# Tuning an antibody Fv against a PTS subunit IIB

The starting design is an antibody Fv that sits on its target, PTS sugar transporter subunit IIB from an unclassified Paenibacillus, mainly through CDR-H2 and CDR-H3. All structures and outcomes here are computed predictions, untested by experiment.

Target sequence: MNVSVVCSLGLGTSFLLRLQTEQIFKDHGIPAIIQHIDLMTARSTVSDLYITTINHEFDPLGNKGTVVLIENVLDIDELKGKIDHFLKENNYV

Starting design: VH: EVQLVESGGVVVQPGGSLRLSCAASGFTFKDYIMSWVRQAPGKGLEWVSLIFPSGSITYYADSVKGRFTISRDNSKNSLYLQMSSLRAEDTALYYCASPKNPIIIRKNYGMDVWGKGTTVTVSS VL: DIQMTQSPSSLSASVGDRVTITCQASQVINKYLNWYQQKPGKAPKLLIYDAKKLQTGVPSRFSGSGSGTDFTFTISSLQPEDIATYYCQQGYDRPLTFGPGTKVDIK

Predicted starting complex, target first:
Amino acid sequence: MNVSVVCSLGLGTSFLLRLQTEQIFKDHGIPAIIQHIDLMTARSTVSDLYITTINHEFDPLGNKGTVVLIENVLDIDELKGKIDHFLKENNYV
Amino acid sequence: EVQLVESGGVVVQPGGSLRLSCAASGFTFKDYIMSWVRQAPGKGLEWVSLIFPSGSITYYADSVKGRFTISRDNSKNSLYLQMSSLRAEDTALYYCASPKNPIIIRKNYGMDVWGKGTTVTVSS
Amino acid sequence: DIQMTQSPSSLSASVGDRVTITCQASQVINKYLNWYQQKPGKAPKLLIYDAKKLQTGVPSRFSGSGSGTDFTFTISSLQPEDIATYYCQQGYDRPLTFGPGTKVDIK
């Protein structure tokens, strides 16, 4: 599975999202390639899942991956809940 | 329970303006793409517009581009359609609709939750 | 724009009959095809999403098949409560487009 964490350069919150996302997938035992990329790159990158914030909302168009918006980067329960929902809806769990 | 309730439909003259509202409840509105779909009397369904969770990304059917503006207020769980330069062919029942899944599923823009609709009649 | 067609435009069948409705997209939409039921005076109801997946609470007599451009909706045993107009809709790209609908009636 390919996962893109969408960030703006110079923001520590994007780095935190990537680390927490890596741990969540590890805890599920699901193999995933997790990278953080900027918004312009995200629109042309093929991923199964994109994790971003409300300020970096985008439409993946032809890539058709799922976009998850995180309101509070410090709320691990929000991130975990939204990833768990994605995994269930797409039959990974 | 999940509900969508449209309001603001009235009789209006050609060239007039009208704002439709849709009140959402029973789900985390701010996480969902929202759509307007209309149905002219005795006709099929026509998608009108959609808006992404933040409100920054919008799309319109060609028949309404430049005349209609979709917007949302996530603090009020409300969706809006500002209609201007109204024409007789805009006469329809207007539904607001929400996709099957929250922001998470955009591979398919299906619509699971529908309101009852609000009627717009453009007549002289 | 992706244009959707449906066939037939209307049909009448007896209770217990198998009913088949077809839908065709003007370009490839993969599996991103939805089916709706609309009863007179009511809002549309999503029955099938992603071509084949049954929405929660929808009876198993409803089914969908197809991929790419050609899709089929089937009612295995028509019931009186299935009198409605059925619409396909591509959810692949904007503008989102519906088929013209198929009216299903009981003889």
């Amino acid at each position: 599975m390919n996962v893109s964490v969408v960030c703006s350069l110079g923001l520590g919150t994007s780095f935190l999202l990537r680390l927490q996302t890596e741990q969540i997938f590890k805890d599920h035992g699901i193999p995933a390639i997790i990278q953080h990329i900027d918004l312009m790159t995200a629109r042309s990158t093929v991923s199964d899942l994109y994790i971003t914030t409300i300020n970096h909302e985008f439409d993946p168009l032809g890539n058709k991956g799922t976009v998850v918006l995180i309101e509070n980067v410090l709320d691990i329960d929000e991130l975990k809940g939204k990833i768990d929902h994605f995994l269930k809806e797409n039959n990974y769990v | 329970e999940v509900q969508l309730v449209e309001s603001g439909g009235v009789v209006v003259q050609p060239g007039g303006s009208l704002r439709l509202s849709c009140a959402a409840s029973g789900f985390t509105f701010k996480d969902y793409i929202m759509s307007w779909v209309r149905q002219a009397p005795g006709k099929g369904l026509e998608w009108v517009s959609l808006i992404f969770p933040s409100g920054s990304i919008t799309y319109y059917a060609d028949s309404v581009k430049g005349r209609f503006t979709i917007s949302r207020d996530n603090s009020k769980n409300s969706l809006y359609l500002q209609m201007s330069s109204l024409r007789a062919e805009d006469t329809a029942l207007y539904y607001c609709a929400s996709p099957k899944n929250p922001i998470i599923i955009r591979k398919n823009y299906g619509m699971d939750v529908w309101g009852k609709g609000t009627t717009v009649t453009v007549s002289s | 724009d992706i244009q959707m067609t449906q066939s037939p435009s209307s049909l009448s069948a007896s209770v217990g009959d198998r009913v088949t409705i077809t839908c065709q997209a003007s370009q490839v939409i993969n599996k991103y095809l939805n089916w709706y039921q609309q009863k007179p005076g009511k809002a549309p109801k999503l029955l099938i999403y992603d071509a084949k997946k049954l929405q929660t609470g929808v009876p198993s007599r409803f089914s969908g098949s197809g991929s790419g451009t050609d899709f089929t909706f089937t009612i295995s045993s028509l019931q009186p409560e299935d009198i409605a107009t059925y619409y396909c809709q591509q959810g692949y790209d904007r503008p989102l487009t519906f088929g013209p609908g198929t009216k299903v009636d009981i003889k």

Numbering is sequential along each chain, and binder residues are marked VH or VL. CDR-H2 lies along the target's Glu57–Asp59 loop, while CDR-H3 reaches across its Thr66–Leu69 strand to the helix bearing His85. VH Lys30 pairs with target Glu71, and VL Tyr92 meets target Lys64. Each variant is built on the best design so far, called the template.

## VH F52W and S54G

VH Phe52 rests against target Glu57 and Asp59. VH Ser54 touches target Ile54 and hydrogen-bonds to Glu57. Swapped into the template, these changes boost predicted binding, and both are kept.

VH Trp52 additionally reaches target Phe58 and Val67, while VH Gly54 retains only the backbone bond to Glu57. The larger ring plausibly buries more nonpolar surface, though either change could be responsible.

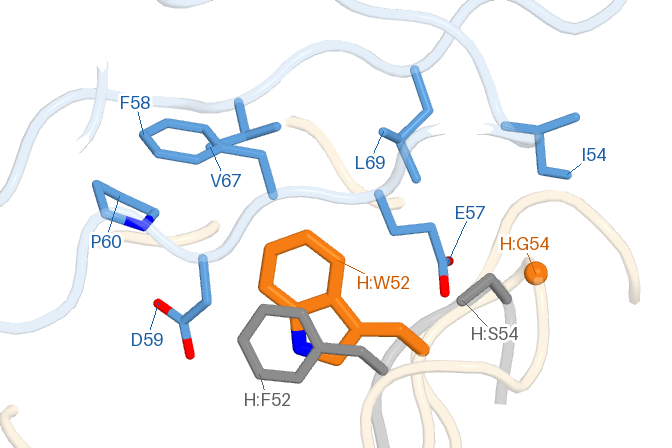
VH F52W and S54G near target Glu57, Phe58 and Val67, with old side chains gray, new ones orange and target residues blue. Throughout, dashed lines are the polar contacts of just the one model drawn; the description keeps to bonds found in a majority of the models.

## VH P53Y and I57W

VH Pro53 contacts target Leu69. VH Ile57 lies against target Glu57 and Phe58, with a backbone bond to the former. Grafting on both aromatics greatly loosens the predicted grip.

No reliable pose emerges, so crowding by the two rings is only a guess.

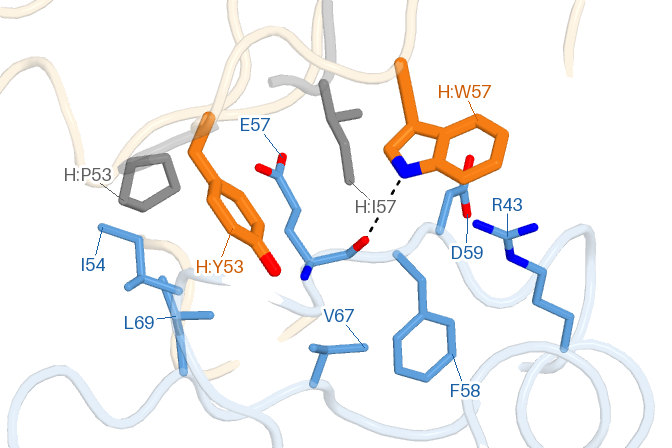
VH P53Y and I57W near target Glu57, Phe58 and Leu69.

## VH I57N and I105R

VH Ile57 lines the target's Glu57 loop, whereas VH Ile105 only grazes target Thr66. This variant is expected to lose much of its affinity.

Its placement is uncertain, leaving no contacts to interpret. Losing two hydrophobic side chains may be the cost.

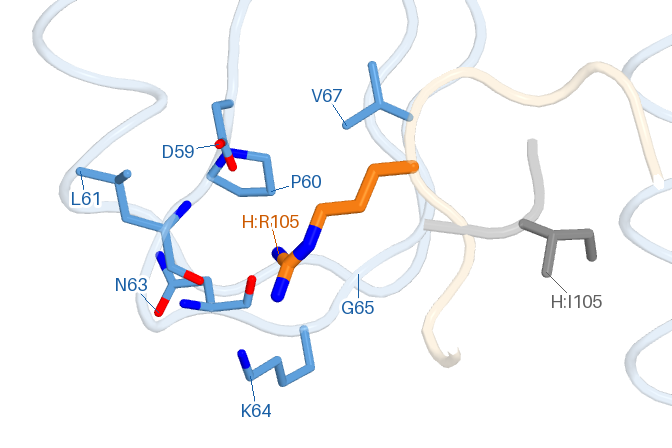
VH I105R, laid onto the template's pose, near target Asp59, Lys64 and Val67.

## VH Y59W and I104R

VH Tyr59 hydrogen-bonds to target Asp59, and VH Ile104 leans on target His85. According to the structural model, these changes sharply decrease binding.

VH Trp59 keeps the bond and adds target Leu61, but VH Arg104 merely brushes target Glu89. Lost packing against the helix is a likely cause.

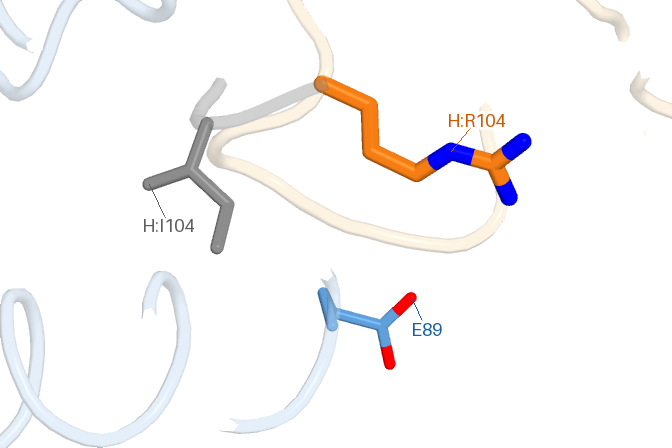
VH I104R beside target Glu89, with the template laid onto the variant's pose.

## VH S56L and I104Y

VH Ser56 hydrogen-bonds to target Glu57, and VH Ile104 touches target His85. Computed against the template, the pair is positive for binding and carries forward.

VH Leu56 keeps a backbone bond to target Glu57 and packs against it and Asn55. VH Tyr104 spans target Val68, Lys82 and His85, while neighbouring VH Ile105 gains contacts with His85 and Asn90. Both larger side chains probably fill available space, with tyrosine bridging strand and helix.

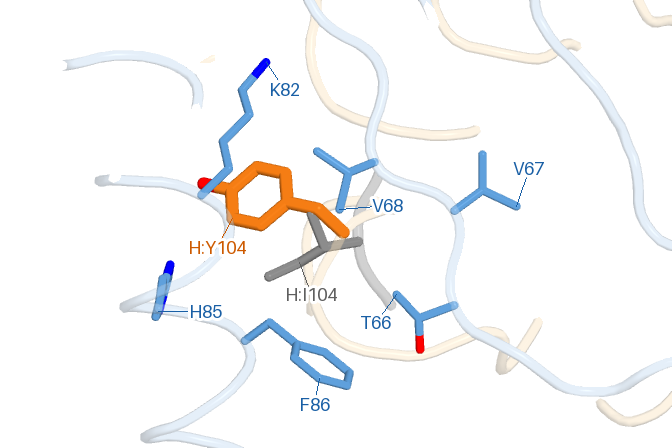
VH I104Y among target Val68, Lys82 and His85.

## VH P53Y and I57R

VH Pro53 sits on target Leu69, and VH Ile57 now covers target Glu57 through Asp59. Introduced into the template, these changes severely impair predicted binding.

The complex cannot be placed with confidence. Both variants containing P53Y fare badly, suggesting that proline shapes the loop, but both also replace VH Ile57.

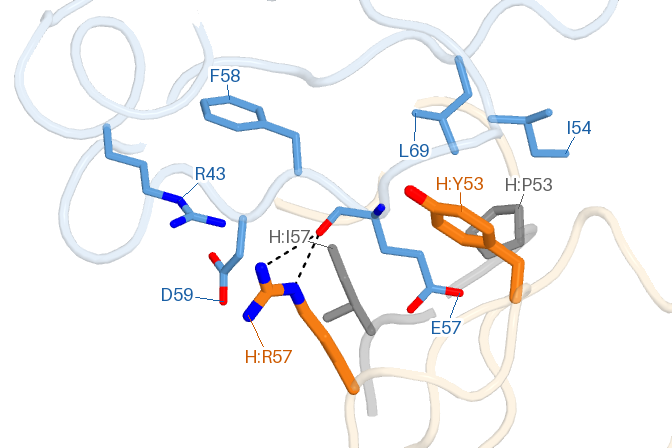
VH P53Y and I57R near target Glu57, Asp59 and Leu69.

## VH K107R

VH Lys107 forms a salt bridge with target Asp59 and bonds to the backbone of Leu61, close to the like charge of Lys64. Grafting in arginine improves the modelled grip, and it joins the template.

VH Arg107 keeps the bridge, rests on target Pro60 and bonds to the backbones of Asn63 and Gly65. Its guanidinium group offers hydrogen bonds across a wider span, which probably suits this loop even with target Lys64 still nearby.

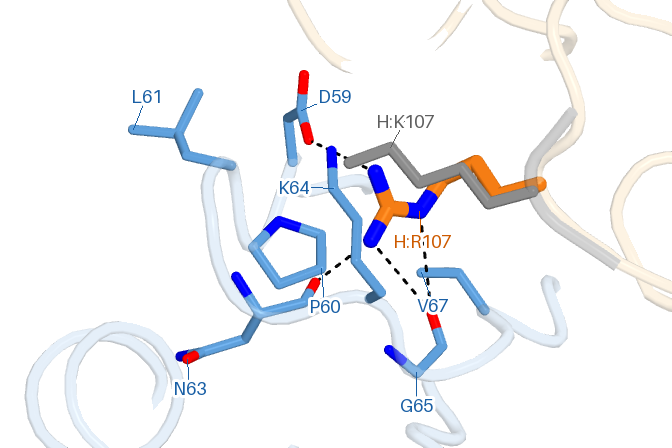
VH K107R beside target Asp59, Pro60, Asn63 and Gly65.

## VH G54D and VL Y92K

VH Gly54 makes a backbone bond to target Glu57. VL Tyr92 makes one to target Lys64 and also lies against it. The variant is predicted to lose affinity heavily.

There is no dependable pose, but repulsion is plausible, since each change puts a charge near a target residue of the same sign.

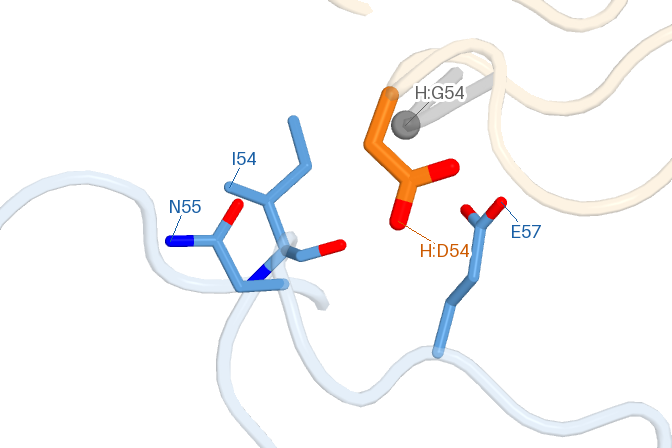
VH G54D, laid onto the template's pose, near target Ile54, Asn55 and Glu57.

## VH R107H and VL Y32F

VH Arg107 engages the target loop from Asp59 to Gly65, and VL Tyr32 touches target Lys64. In the model, these changes greatly decrease binding.

Neither new residue holds a steady contact. Histidine, shorter and mostly neutral, probably cannot reproduce arginine's network, and the lost tyrosine hydroxyl may also matter.

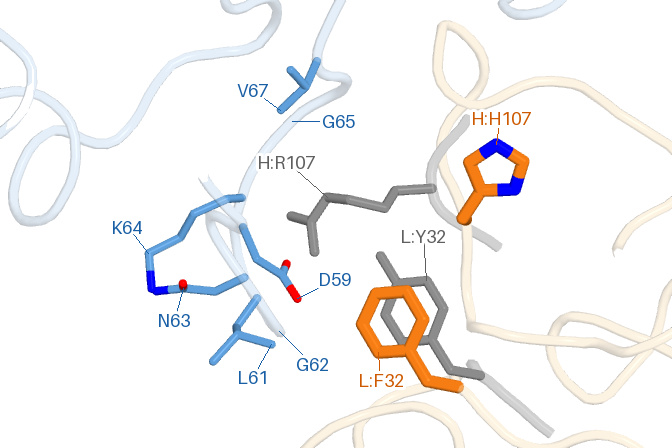
VH R107H and VL Y32F near target Asp59, Asn63 and Lys64.

## VH R107L and VL Y92F

VH Arg107 holds that same loop, where VL Tyr92 contacts target Lys64. The computed outcome is about flat for binding, so the template stays.

VH Leu107 retains only the packing against target Pro60, and VL Phe92 only the backbone bond to target Lys64. Arginine's charge thus appears dispensable here, perhaps because leucine supplies a nonpolar contact that histidine does not.

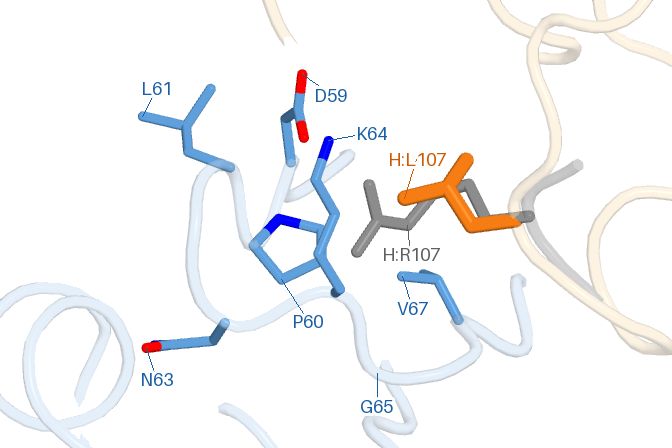
VH R107L near target Asp59, Pro60 and Gly65.

## VH G54R and I57V

VH Gly54 and Ile57 both make backbone bonds to target Glu57, and the isoleucine packs along it, Phe58 and Asp59. Swapping in this pair strongly impairs predicted binding.

Both bonds survive, and VH Arg54 adds packing against target Ile54 and Glu57. However, VH Val57 loses target Asp59, and VH Ile103 loses target Leu69. The bulky arginine may shift how the loops sit.

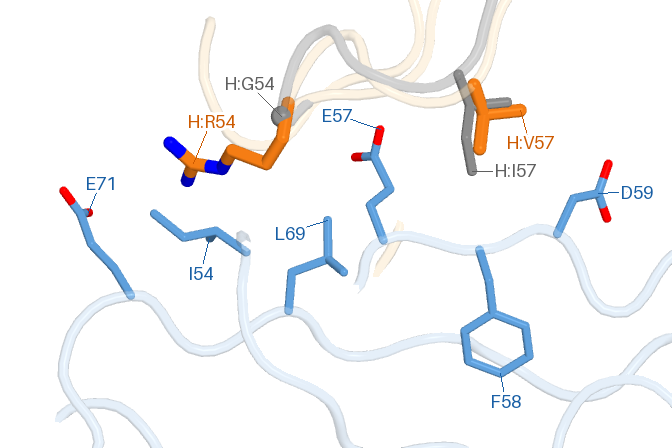
VH G54R and I57V near target Ile54, Glu57 and Asp59.

## VH K30R

VH Lys30 forms a salt bridge with target Glu71. Grafting in arginine leaves the predicted grip essentially unchanged, and the template keeps lysine.

The bridge persists, suggesting that either positive side chain serves.

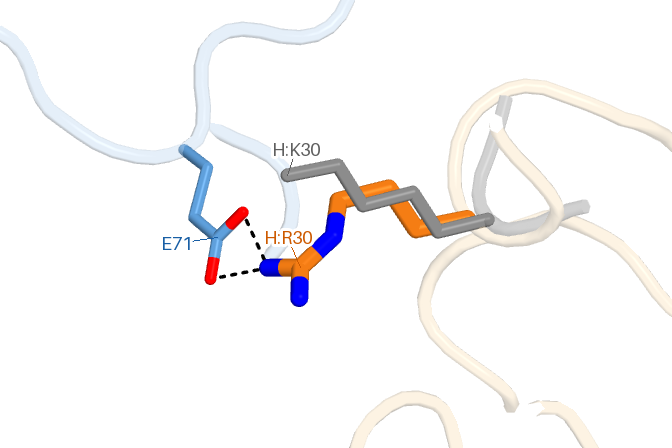
VH K30R beside target Glu71.

## VH G54R, Y104F and R106I

VH Gly54 bonds to target Glu57, VH Tyr104 spans target Val68, Lys82 and His85, and VH Arg106 hydrogen-bonds to target Asn90 and the Glu89 backbone. This variant is expected to suffer a large loss of affinity.

VH Phe104 loses target His85, and VH Ile106 only skims target Gly65 through Val67. VH Arg54 again adds packing, but VH Gly55 and Ile57 lose their backbone bonds to target Glu57. The cost may be spread over both helix and loop.

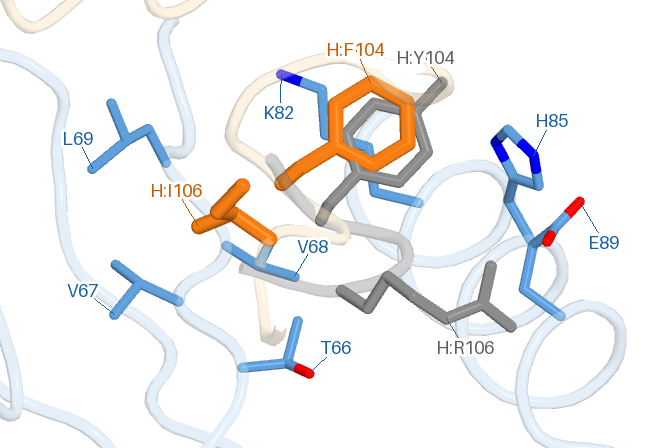
VH Y104F and R106I near target Val68, His85 and Glu89.

## VH I57L and R106P

VH Ile57 covers target Glu57 through Asp59, while VH Arg106 holds target Glu89 and Asn90. According to the model, binding decreases steeply.

VH Leu57 keeps isoleucine's contacts, but VH Pro106 has no lasting contact, and VH Gly55, Ile103 and Ile105 each lose an interaction. Proline's constrained backbone may distort CDR-H3.

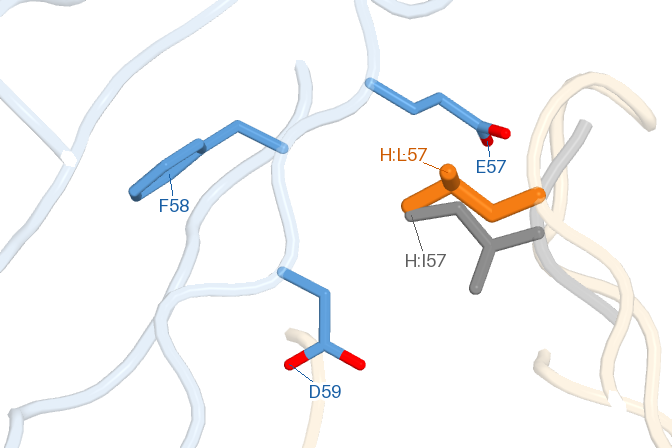
VH I57L against target Glu57, Phe58 and Asp59.

## VH N101D with VL Y92G and R94K

VH Asn101 and VL Arg94 have no stable target contacts, while VL Tyr92 packs against and bonds to target Lys64. Computed against the template, the outcome is positive for binding, and all three changes are kept.

VL Lys94 forms a salt bridge with target Asp59 as VH Arg107 gives up its own. VL Gly92 scarcely reaches target Lys64, and VH Asp101 remains unengaged. The new bridge may be better placed, but the contacts do not clearly explain the gain.

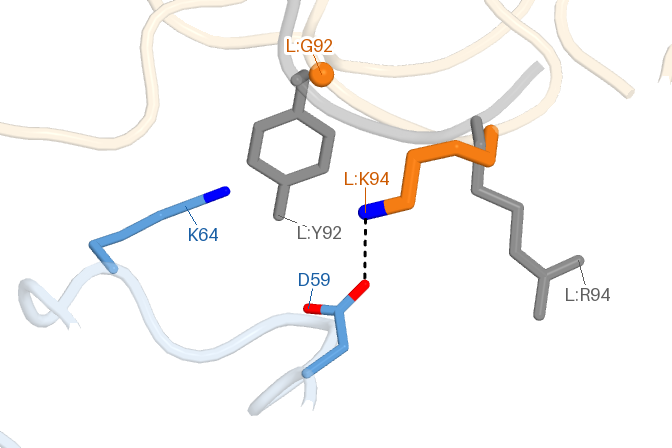
VL Y92G and R94K near target Asp59 and Lys64.

## VH W52F, G54H and I57Q

All three original residues engage target Glu57. VH Trp52 and Ile57 also cover target Phe58 and Asp59, and the tryptophan reaches Val67. Swapped into the template, these changes drastically impair predicted binding.

No trustworthy pose results. A smaller ring, bulk in place of glycine and a polar substitute for isoleucine could each disturb CDR-H2.

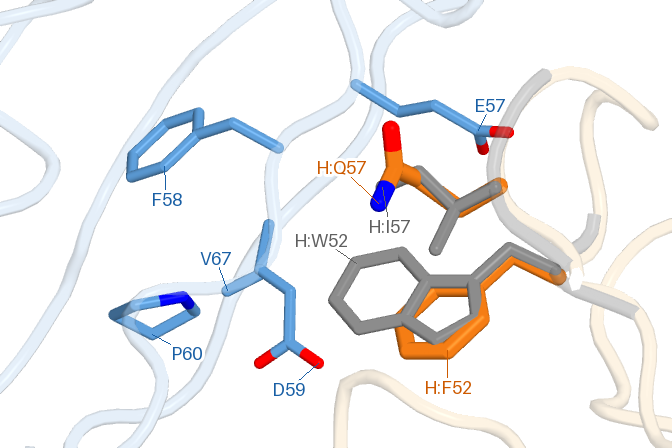
VH W52F and I57Q, laid onto the template's pose, near target Glu57, Phe58 and Val67.

## The final design

The best design carries VH F52W, S54G, S56L, N101D, I104Y and K107R, plus VL Y92G and R94K. It is predicted to bind far better than the start, with a confidently modelled interface.

Final sequence: VH: EVQLVESGGVVVQPGGSLRLSCAASGFTFKDYIMSWVRQAPGKGLEWVSLIWPGGLITYYADSVKGRFTISRDNSKNSLYLQMSSLRAEDTALYYCASPKDPIYIRRNYGMDVWGKGTTVTVSS VL: DIQMTQSPSSLSASVGDRVTITCQASQVINKYLNWYQQKPGKAPKLLIYDAKKLQTGVPSRFSGSGSGTDFTFTISSLQPEDIATYYCQQGGDKPLTFGPGTKVDIK

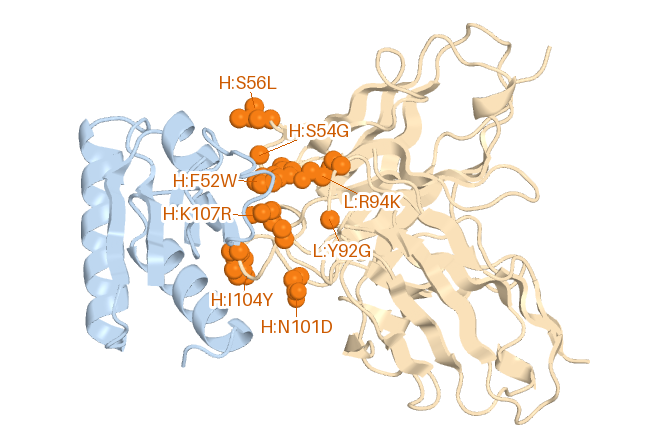
The final complex, with the target pale blue, the binder pale orange and side chains that differ from the start as orange spheres.

## What this target wants

Along the target's Glu57–Asp59 loop, the predictions favor backbone hydrogen bonds from CDR-H2, supported by hydrophobic VH Trp52, Leu56 and Ile57, with compact VH Pro53 and Gly54 between them. Across the target's strand and helix, they favor an aromatic VH Tyr104, nonpolar VH Ile103 and Ile105, and hydrogen bonds from VH Arg106.

Positive side chains suit VH position 30 and VL position 94, opposite target Glu71 and Asp59. At VH position 107, arginine is favored over lysine, the only gain traced to a single change, although leucine does about as well when paired with VL Y92F.

The predictions disfavor bulk or charge at VH positions 53 and 54, arginine at VH 104, and isoleucine or proline at VH 106. Every variant replacing VH Ile57 also fares far worse, even with valine or leucine. These warnings all come from combined changes, so the blame on any one position remains an inference.